# Fitting a helical minibinder to a histidine triad domain protein

A surface that mixes nonpolar patches, charged side chains and exposed backbone poses a problem of chemical matching. A binder has to cover the nonpolar parts while offering partners to any polar groups it takes away from water. The target here was such a surface on a histidine triad domain protein from Lachnospiraceae, and the binder was a minibinder of 63 residues. All structures and binding effects below were inferred by computation, not observed.

Target sequence: MRCMYCEEGGPDLIRIRKVKRHTLYLHRDQTYPGRCILAAEQHIKKLTDLTAEEYTQLCREMYTAAVILNRLFSPDKINYAILGDCSEHLHIHIVPKYKEKKNWGYLFEMNEEHPVLLENEAYEAVRQRIIKELEREEAAL

Starting binder sequence: GERQEELIEELKQAVEYLKNQFKRLKENGEINSEDEEIFKDIIEIFERILEEEERELRAEERR

Predicted complex (target, then binder):
């Protein structure tokens, strides 16, 4: 099976852009508004295949994504998960959570039976807004 | 700027589409009460983002 992260991110994801080296995707399932995935630039299967410096860079980019999501979505918390049982390409789930809303206090549901899906125009507008925030972060460096 | 004005128009359109989508889902009985609240929150988030962009544009025009 071909790796979805090496190509276009698969049918459940909308590619935003690289943060610096790693690619940020908007998840089509917006049951947790702002749900994203940060995928490693290279097809790396294990976190420990990264050098410490490479892992540090991945963490910096996760942090950049988190800052933007906090600003745009005002979540009460963001959950971060590195799994990979099914898609081995190293990626981080970045899942904003809201008090007294879906699964507060519990693990997010990765595969919602009835996901909250948006119109394409809404995905594109928020995608562009995130791109604008990423450009602001680049200019500040 | 021109890009900011384009983003504002995209956000306005997105809010309109979300509201119409929400109305259709409710009319068709295709949304439960929990997901209804999530959808309302999404619309409010887009509205806030739009308001912030509009506020930034006005501030830039005064400078």
């Amino acid at each position: 099976m071909r790796c979805m992260y090496c190509e276009e991110g698969g049918p459940d994801l909308i590619r935003i852009r690289k943060v610096k080296r790693h690619t940020l995707y908007l998840h089509r399932d917006q049951t947790y508004p702002g749900r994203c995935i940060l995928a490693a630039e290279q097809h790396i299967k294990k976190l420990t295949d990264l050098t410490a410096e490479e892992y540090t860079q991945l963490c910096r980019e996760m942090y950049t994504a988190a800052v933007i999501l906090n600003r745009l979505f005002s979540p009460d918390k963001i959950n971060y998960a590195i799994l990979g049982d099914c898609s081995e390409h190293l990626h981080i789930h970045i899942v904003p959570k809201y008090k007294e809303k879906k699964n507060w206090g519990y693990l997010f549901e990765m595969n919602e039976e009835h996901p909250v899906l948006l119109e394409n125009e809404a995905y594109e507008a928020v995608r562009q807004r995130i791109i604008k925030e990423l450009e602001r972060e680049e200019a500040a460096l | 700027g021109e890009r900011q004005e384009e983003l504002i128009e995209e956000l306005k359109q997105a809010v309109e589409y979300l509201k119409n989508q929400f109305k259709r889902l409710k009319e068709n009985g295709e949304i439960n009460s929990e997901d209804e609240e999530i959808f309302k929150d999404i619309i409010e988030i887009f509205e806030r983002i739009l308001e912030e962009e509009e506020r930034e544009l006005r501030a830039e025009e005064r400078r």

In the starting model, binder helix 1 lay along the target's loop around L118 and E119 and the helix that follows it. Binder helix 2 ran from target residues K101, K102 and V116, past P33 and F73, to K132 and R136. Each new design was made from the best so far, called the incumbent, and compared with it.

## The surface around target A122

Applied to the starting binder, A14T was predicted to be highly detrimental to binding. A14, in helix 1, had rested against target A122, whereas the threonine design could not be placed reliably on the target. Two facing alanines let helices approach closely. Threonine branches near the backbone and is a poorer helix former, and either property may have spoiled the fit.

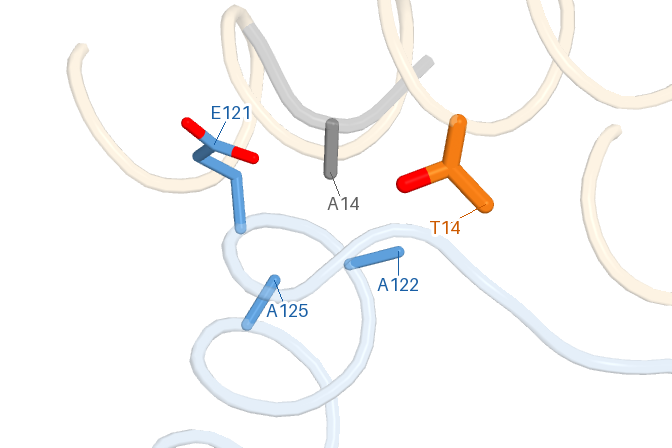
Binder edit A14T near target E121, A122 and A125, with the old side chain gray, the new one orange and target residues blue, as in all the close-ups. Throughout, dashed lines are the polar contacts of just the one model drawn; some don't hold up in repeat predictions, and the text doesn't count them.

The F46L variant's computed affinity was far lower than the incumbent's. From helix 2, F46 had covered target A122 and V126; with leucine, no trustworthy arrangement of the complex emerged. Leucine is hydrophobic too, so the likely shortfall was the reach and flat face of the ring.

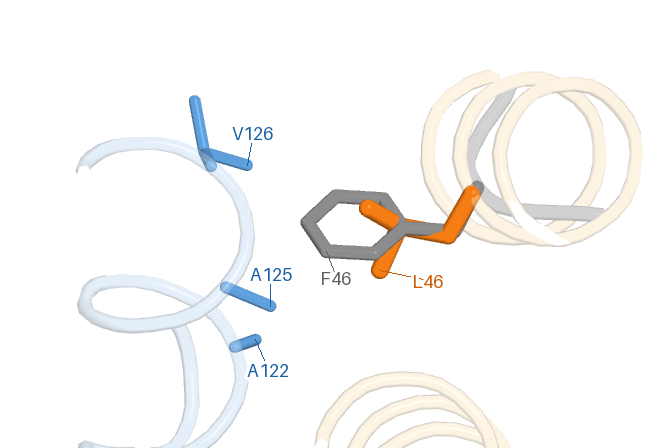
Binder edit F46L beside target A122, A125 and V126.

Mutant A14E showed greatly diminished binding in the prediction. The model no longer settled on a binding position, leaving nothing to compare with the alanine's contact with target A122. Glutamate favors helices but is large, and here it would bring negative charge near target E119 and E121. Taken with threonine, it suggested a site with little spare room. A14 stayed.

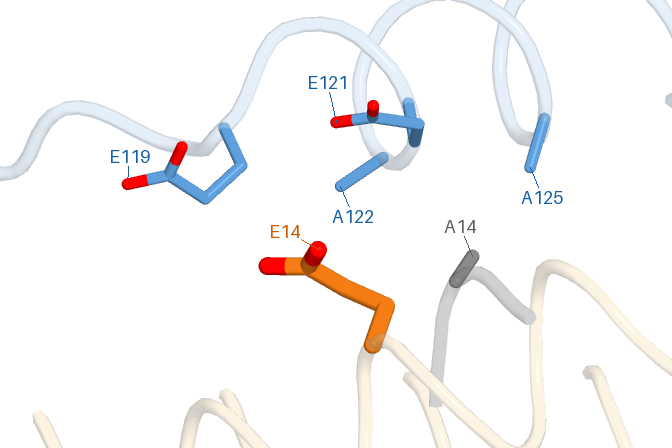
Binder edit A14E among target E119, E121, A122 and A125.

## The polar flanks of helix 1

With Q4R, the modelled association deteriorated sharply. Q4, near the start of helix 1, had only grazed target K132, yet the arginine design had no dependable placement. Repulsion from that lysine is conceivable, but so faint a contact does not explain so large an effect.

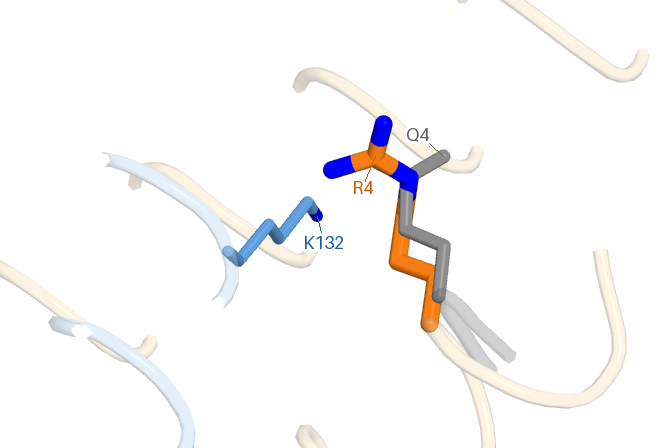
Binder edit Q4R near target K132.

Y17R was predicted to be beneficial for binding. The tyrosine in helix 1 had leaned against target E119 and E121. Arginine formed salt bridges with both and still lay along E121. Its long stem and positive tip plausibly suited this acidic patch better than a neutral ring did. This design became the incumbent.

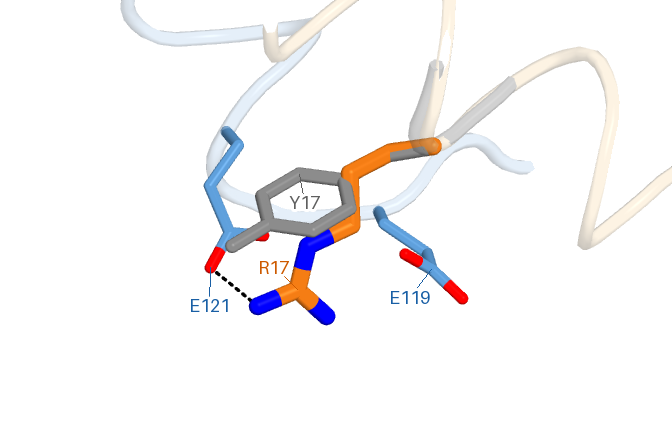
Binder edit Y17R facing target E119 and E121.

## Helix 2 and the target's loops

The R24Y+I38E+E52Q variant had a much lower predicted affinity than the incumbent. R24, in helix 1, had formed a salt bridge with target E119. In helix 2, I38 had sat against target T31 and V116, and E52 had just brushed R129. The new contacts were unknown because the complex was too uncertain. Removing an ion pair and putting charge on a largely nonpolar patch were both plausible costs, but no single edit could be blamed.

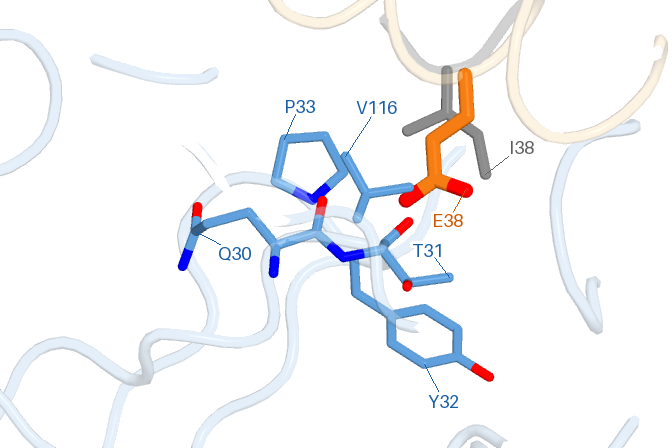
Binder edit I38E, with the variant laid onto the earlier design's pose, near target Q30, T31, Y32, P33 and V116.

For mutant I49F, computed binding was greatly diminished. I49, in helix 2, had lain against target R129, and the phenylalanine design yielded no credible docking position. The old contact gave no clear reason for this, and the result applied only to the edit in this particular sequence.

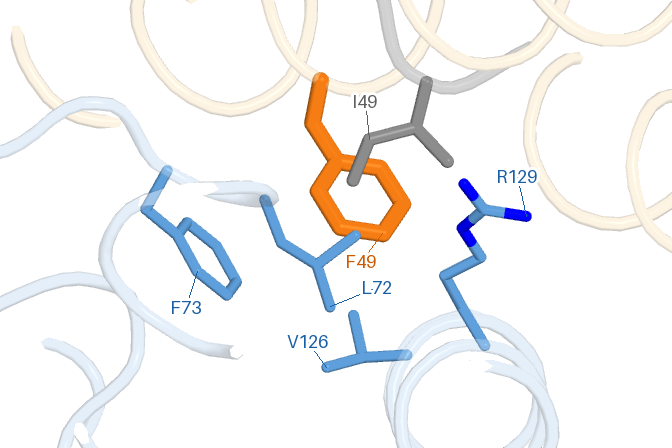
Binder edit I49F among target L72, F73, V126 and R129.

With D35Q, the association seemed to improve in the model. D35, early in helix 2, had touched target V116. Glutamine kept that contact, lay against H114 and made hydrogen bonds to the backbone of H114 and P115. It is longer than aspartate and its amide can donate hydrogen bonds, which probably let it satisfy the loop's exposed carbonyls. Although binder E34 now came close to the like-charged target E112, the design became the incumbent, carrying Y17R+D35Q.

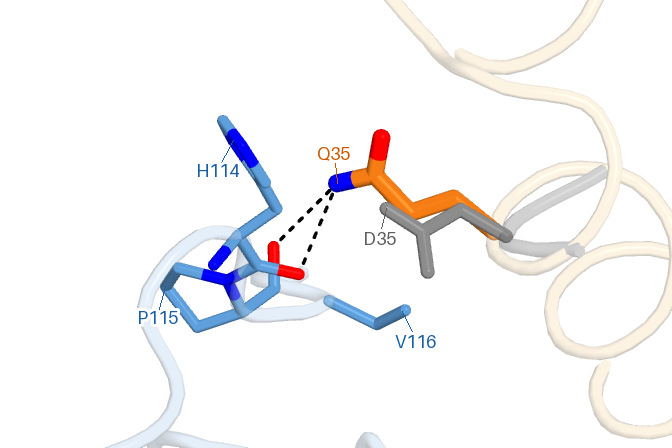
Binder edit D35Q beside target H114, P115 and V116.

## Side chains along both helices

Applied to this incumbent, Q13K was predicted to be neutral for binding. Q13, in helix 1, had no persistent partner on the target, and lysine made only a glancing contact with E121. An opposite charge nearby apparently added little without a well-formed ion pair. The edit was not kept.

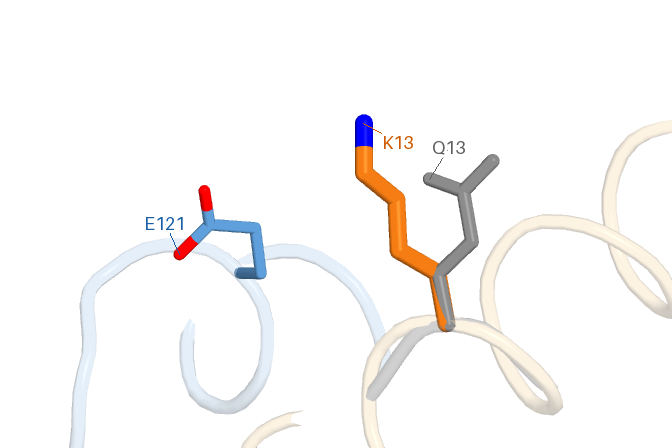
Binder edit Q13K near target E121.

The R48K variant's expected affinity was about the same as the incumbent's. From helix 2, R48 had made hydrogen bonds to target S74 and the backbone of L72, while lysine held no lasting contact. Those bonds therefore seemed dispensable, perhaps because water could replace them. The incumbent kept its arginine.

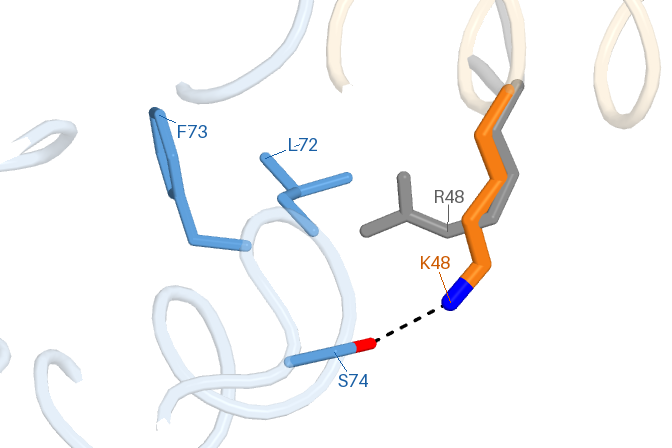
Binder edit R48K beside target L72, F73 and S74.

Mutant I38L had strongly diminished predicted binding. In the incumbent, I38 fitted against target T31, P33 and V116. Leucine retained T31 and V116 but lost P33, which binder I45 now touched. Binder E34 drew away from target K102 and E112, and Q35 no longer lay against H114. Since leucine and isoleucine are isomers, the loss pointed to shape: moving the branch seems to have unsettled this end of helix 2.

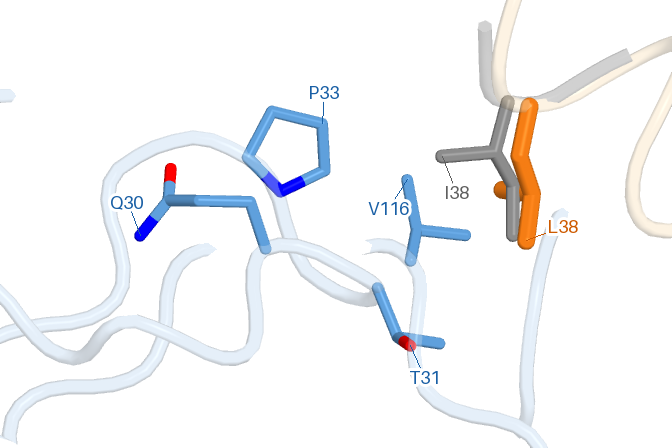
Binder edit I38L among target Q30, T31, P33 and V116.

With L7M, the computed association held roughly steady. L7, in helix 1, had rested on target Q128 and R129, and methionine extended that contact to K132. The stems of these long polar residues appeared to accept either hydrophobic side chain, and the extra reach brought no clear gain. L7 remained.

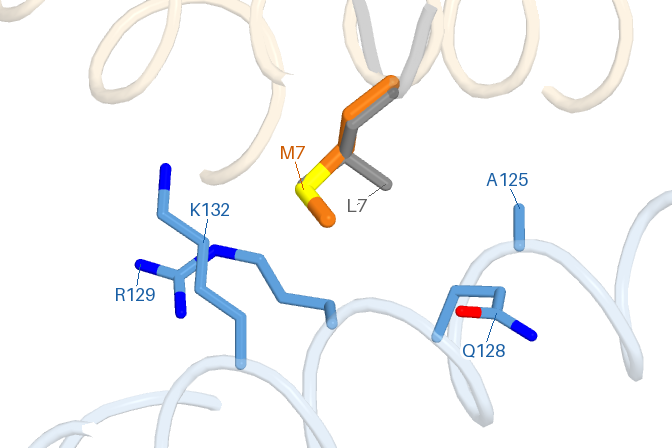
Binder edit L7M beside target A125, Q128, R129 and K132.

## The binder's N terminus and the loop around target V116

Together, E2L+E10L+F39K were predicted to benefit binding. E2, in the N-terminal loop, had no stable contact, whereas L2 lay against target Q128. E10, in helix 1, had skimmed target A125 and Q128, whereas L10 settled against E121, E124 and A125. In helix 2, F39 had covered target V116 and L118; K39 kept V116 and exchanged the L118 contact for a hydrogen bond to the backbone of L117.

Elsewhere, binder L11 reached target A125, R17 lay against E119, and the backbone of G1 bonded to E135 as R3 lost its salt bridge there. Binder E34 was also no longer close to target E112. Removing negative charge near the target's glutamates, adding nonpolar cover and satisfying a backbone group could each have helped, but their shares could not be separated. All three edits entered the incumbent.

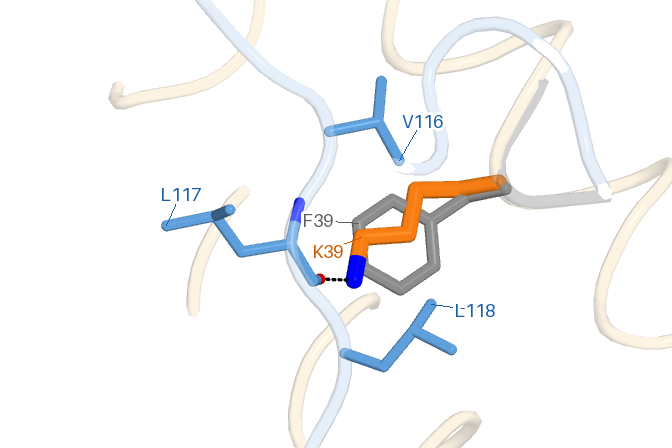
Binder edit F39K beside target V116, L117 and L118.

With I38K, predicted affinity was lower than the incumbent's. Lysine kept the isoleucine's contacts with target T31 and V116, lost P33 and came up against the like-charged K102. Binder Q35 lost its hydrogen bonds to the target backbone, and E34 no longer lay against K102. New contacts from binder I45 to target P33 and from F46 to L118 evidently did not compensate. Repulsion may have contributed, but the feature shared with leucine was that position 38 left P33 and its neighbors were disturbed. Isoleucine stayed.

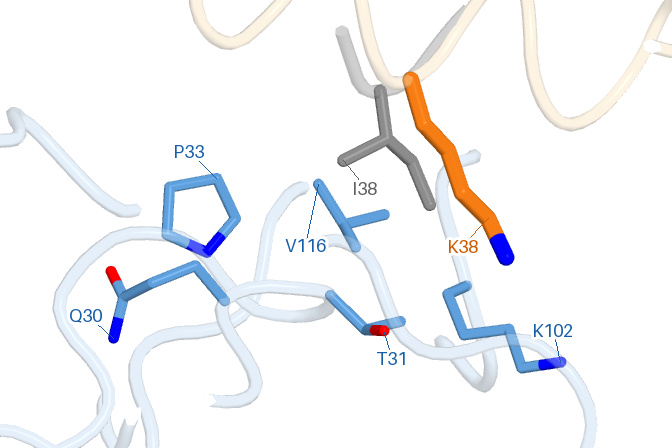
Binder edit I38K among target Q30, T31, P33, K102 and V116.

## The surface around target V126 and R129

Mutant I49F, now made in an incumbent that included D35Q and E2L+E10L+F39K, had its predicted binding roughly preserved. Isoleucine had touched target R129, and phenylalanine reached L72 and F73 as well. Binder E52 gained a salt bridge to R129, while A14 met target E121 and F46 met A125. The ring could thus be accommodated, though without clear benefit, and it was not kept. Its earlier collapse may have reflected a less securely anchored binder.

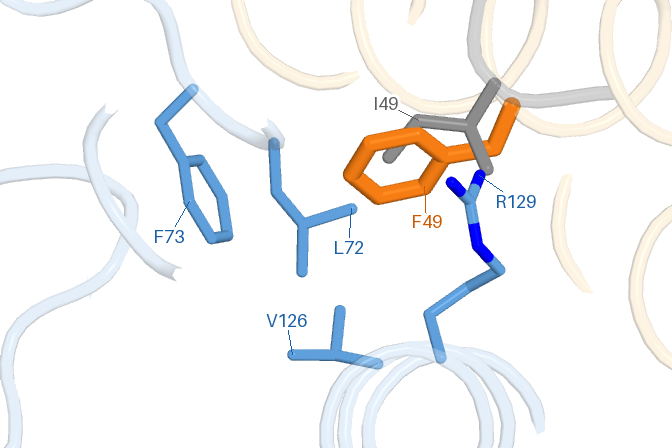
Binder edit I49F beside target L72, F73, V126 and R129.

With F46H+I49M+E56Q, all in helix 2, the modelled association seemed to hold. H46 lost the phenylalanine's contact with target V126 but stayed against A122 and made a hydrogen bond to its backbone. M49 added target L72 to the R129 contact, and Q56 replaced salt bridges to K132 and R136 with hydrogen bonds. Binder E52 again paired with target R129 and A14 touched E121, while Q35 lost its bond to P115. Histidine may have served by retaining a flat ring, although gains and losses among the edits could have cancelled. The incumbent was unchanged.

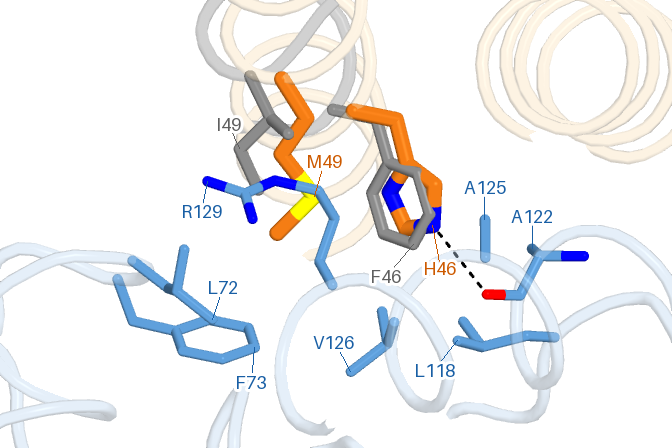
Binder edits F46H+I49M among target L72, F73, L118, A122, A125, V126 and R129.

Applied together, Q21M+F46L+E53I were predicted to be very detrimental to binding. Q21, in helix 1, had made hydrogen bonds to target E119 and the backbone of L117; methionine merely lay against L118 and E119. L46 scarcely reached A122 and V126, which the ring had covered. In helix 2, I53 touched target R129 but gave up the glutamate's salt bridges to R129 and K132.

Binder K39 also lost its bond to target L117, E56 its pairing with K132, and R17 its close fit against E119, despite new contacts from L2, L7 and A14. F46L was suspect because it had fared badly alone, but the lost polar interactions could also have mattered. None of these edits was kept.

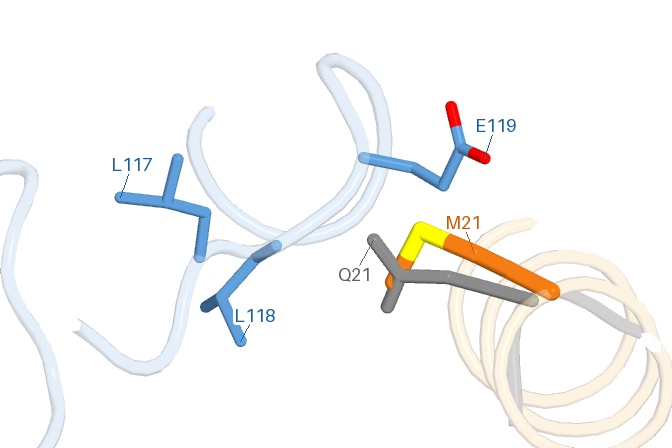
Binder edit Q21M beside target L117, L118 and E119.

## The whole interface

The best design overall carried E2L+E10L+Y17R+D35Q+F39K. It was predicted to bind far better than the starting design, and its interface was modelled with confidence.

Final binder sequence: GLRQEELIELLKQAVERLKNQFKRLKENGEINSEQEEIKKDIIEIFERILEEEERELRAEERR

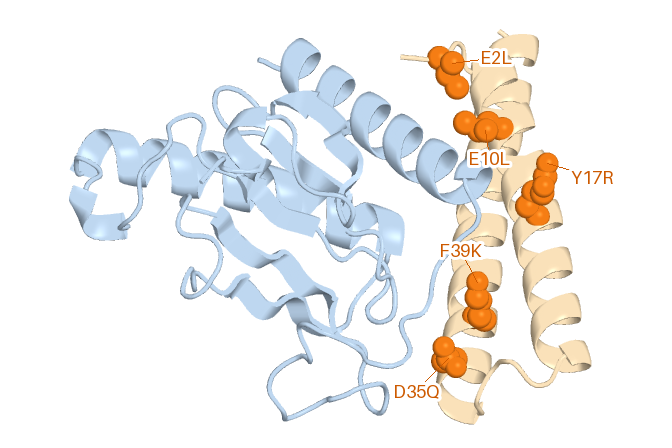
The whole final complex, with the target pale blue, the binder pale orange and the side chains that differ from the start shown as orange spheres.

The predictions favored a closely fitted nonpolar center: a small alanine at binder position 14 against target A122, a flat ring at 46 over A122 and V126, and isoleucine at 38 against T31, P33 and V116. Binder L18, I42 and I45 completed this surface but were never varied.

Around that center, they favored arginine at binder position 17 for the target's acidic patch, and glutamine at 35 to donate hydrogen bonds to the loop backbone. Leucines at 2 and 10 with lysine at 39 were supported only as a set. Binder Q21, R24 and E53 supplied matched polar partners and seemed prudent to keep, though they were changed only in combinations. Positions 7, 13 and 48 tolerated the edits tried, whereas tolerance at 49 depended on the rest of the sequence.

The predictions argued against larger side chains at binder position 14, leucine at 46, a different shape or a charge at 38 and, for less clear reasons, arginine at 4. On this target they favored the right shape at the center and well-placed polar partners around it over simply adding contacts.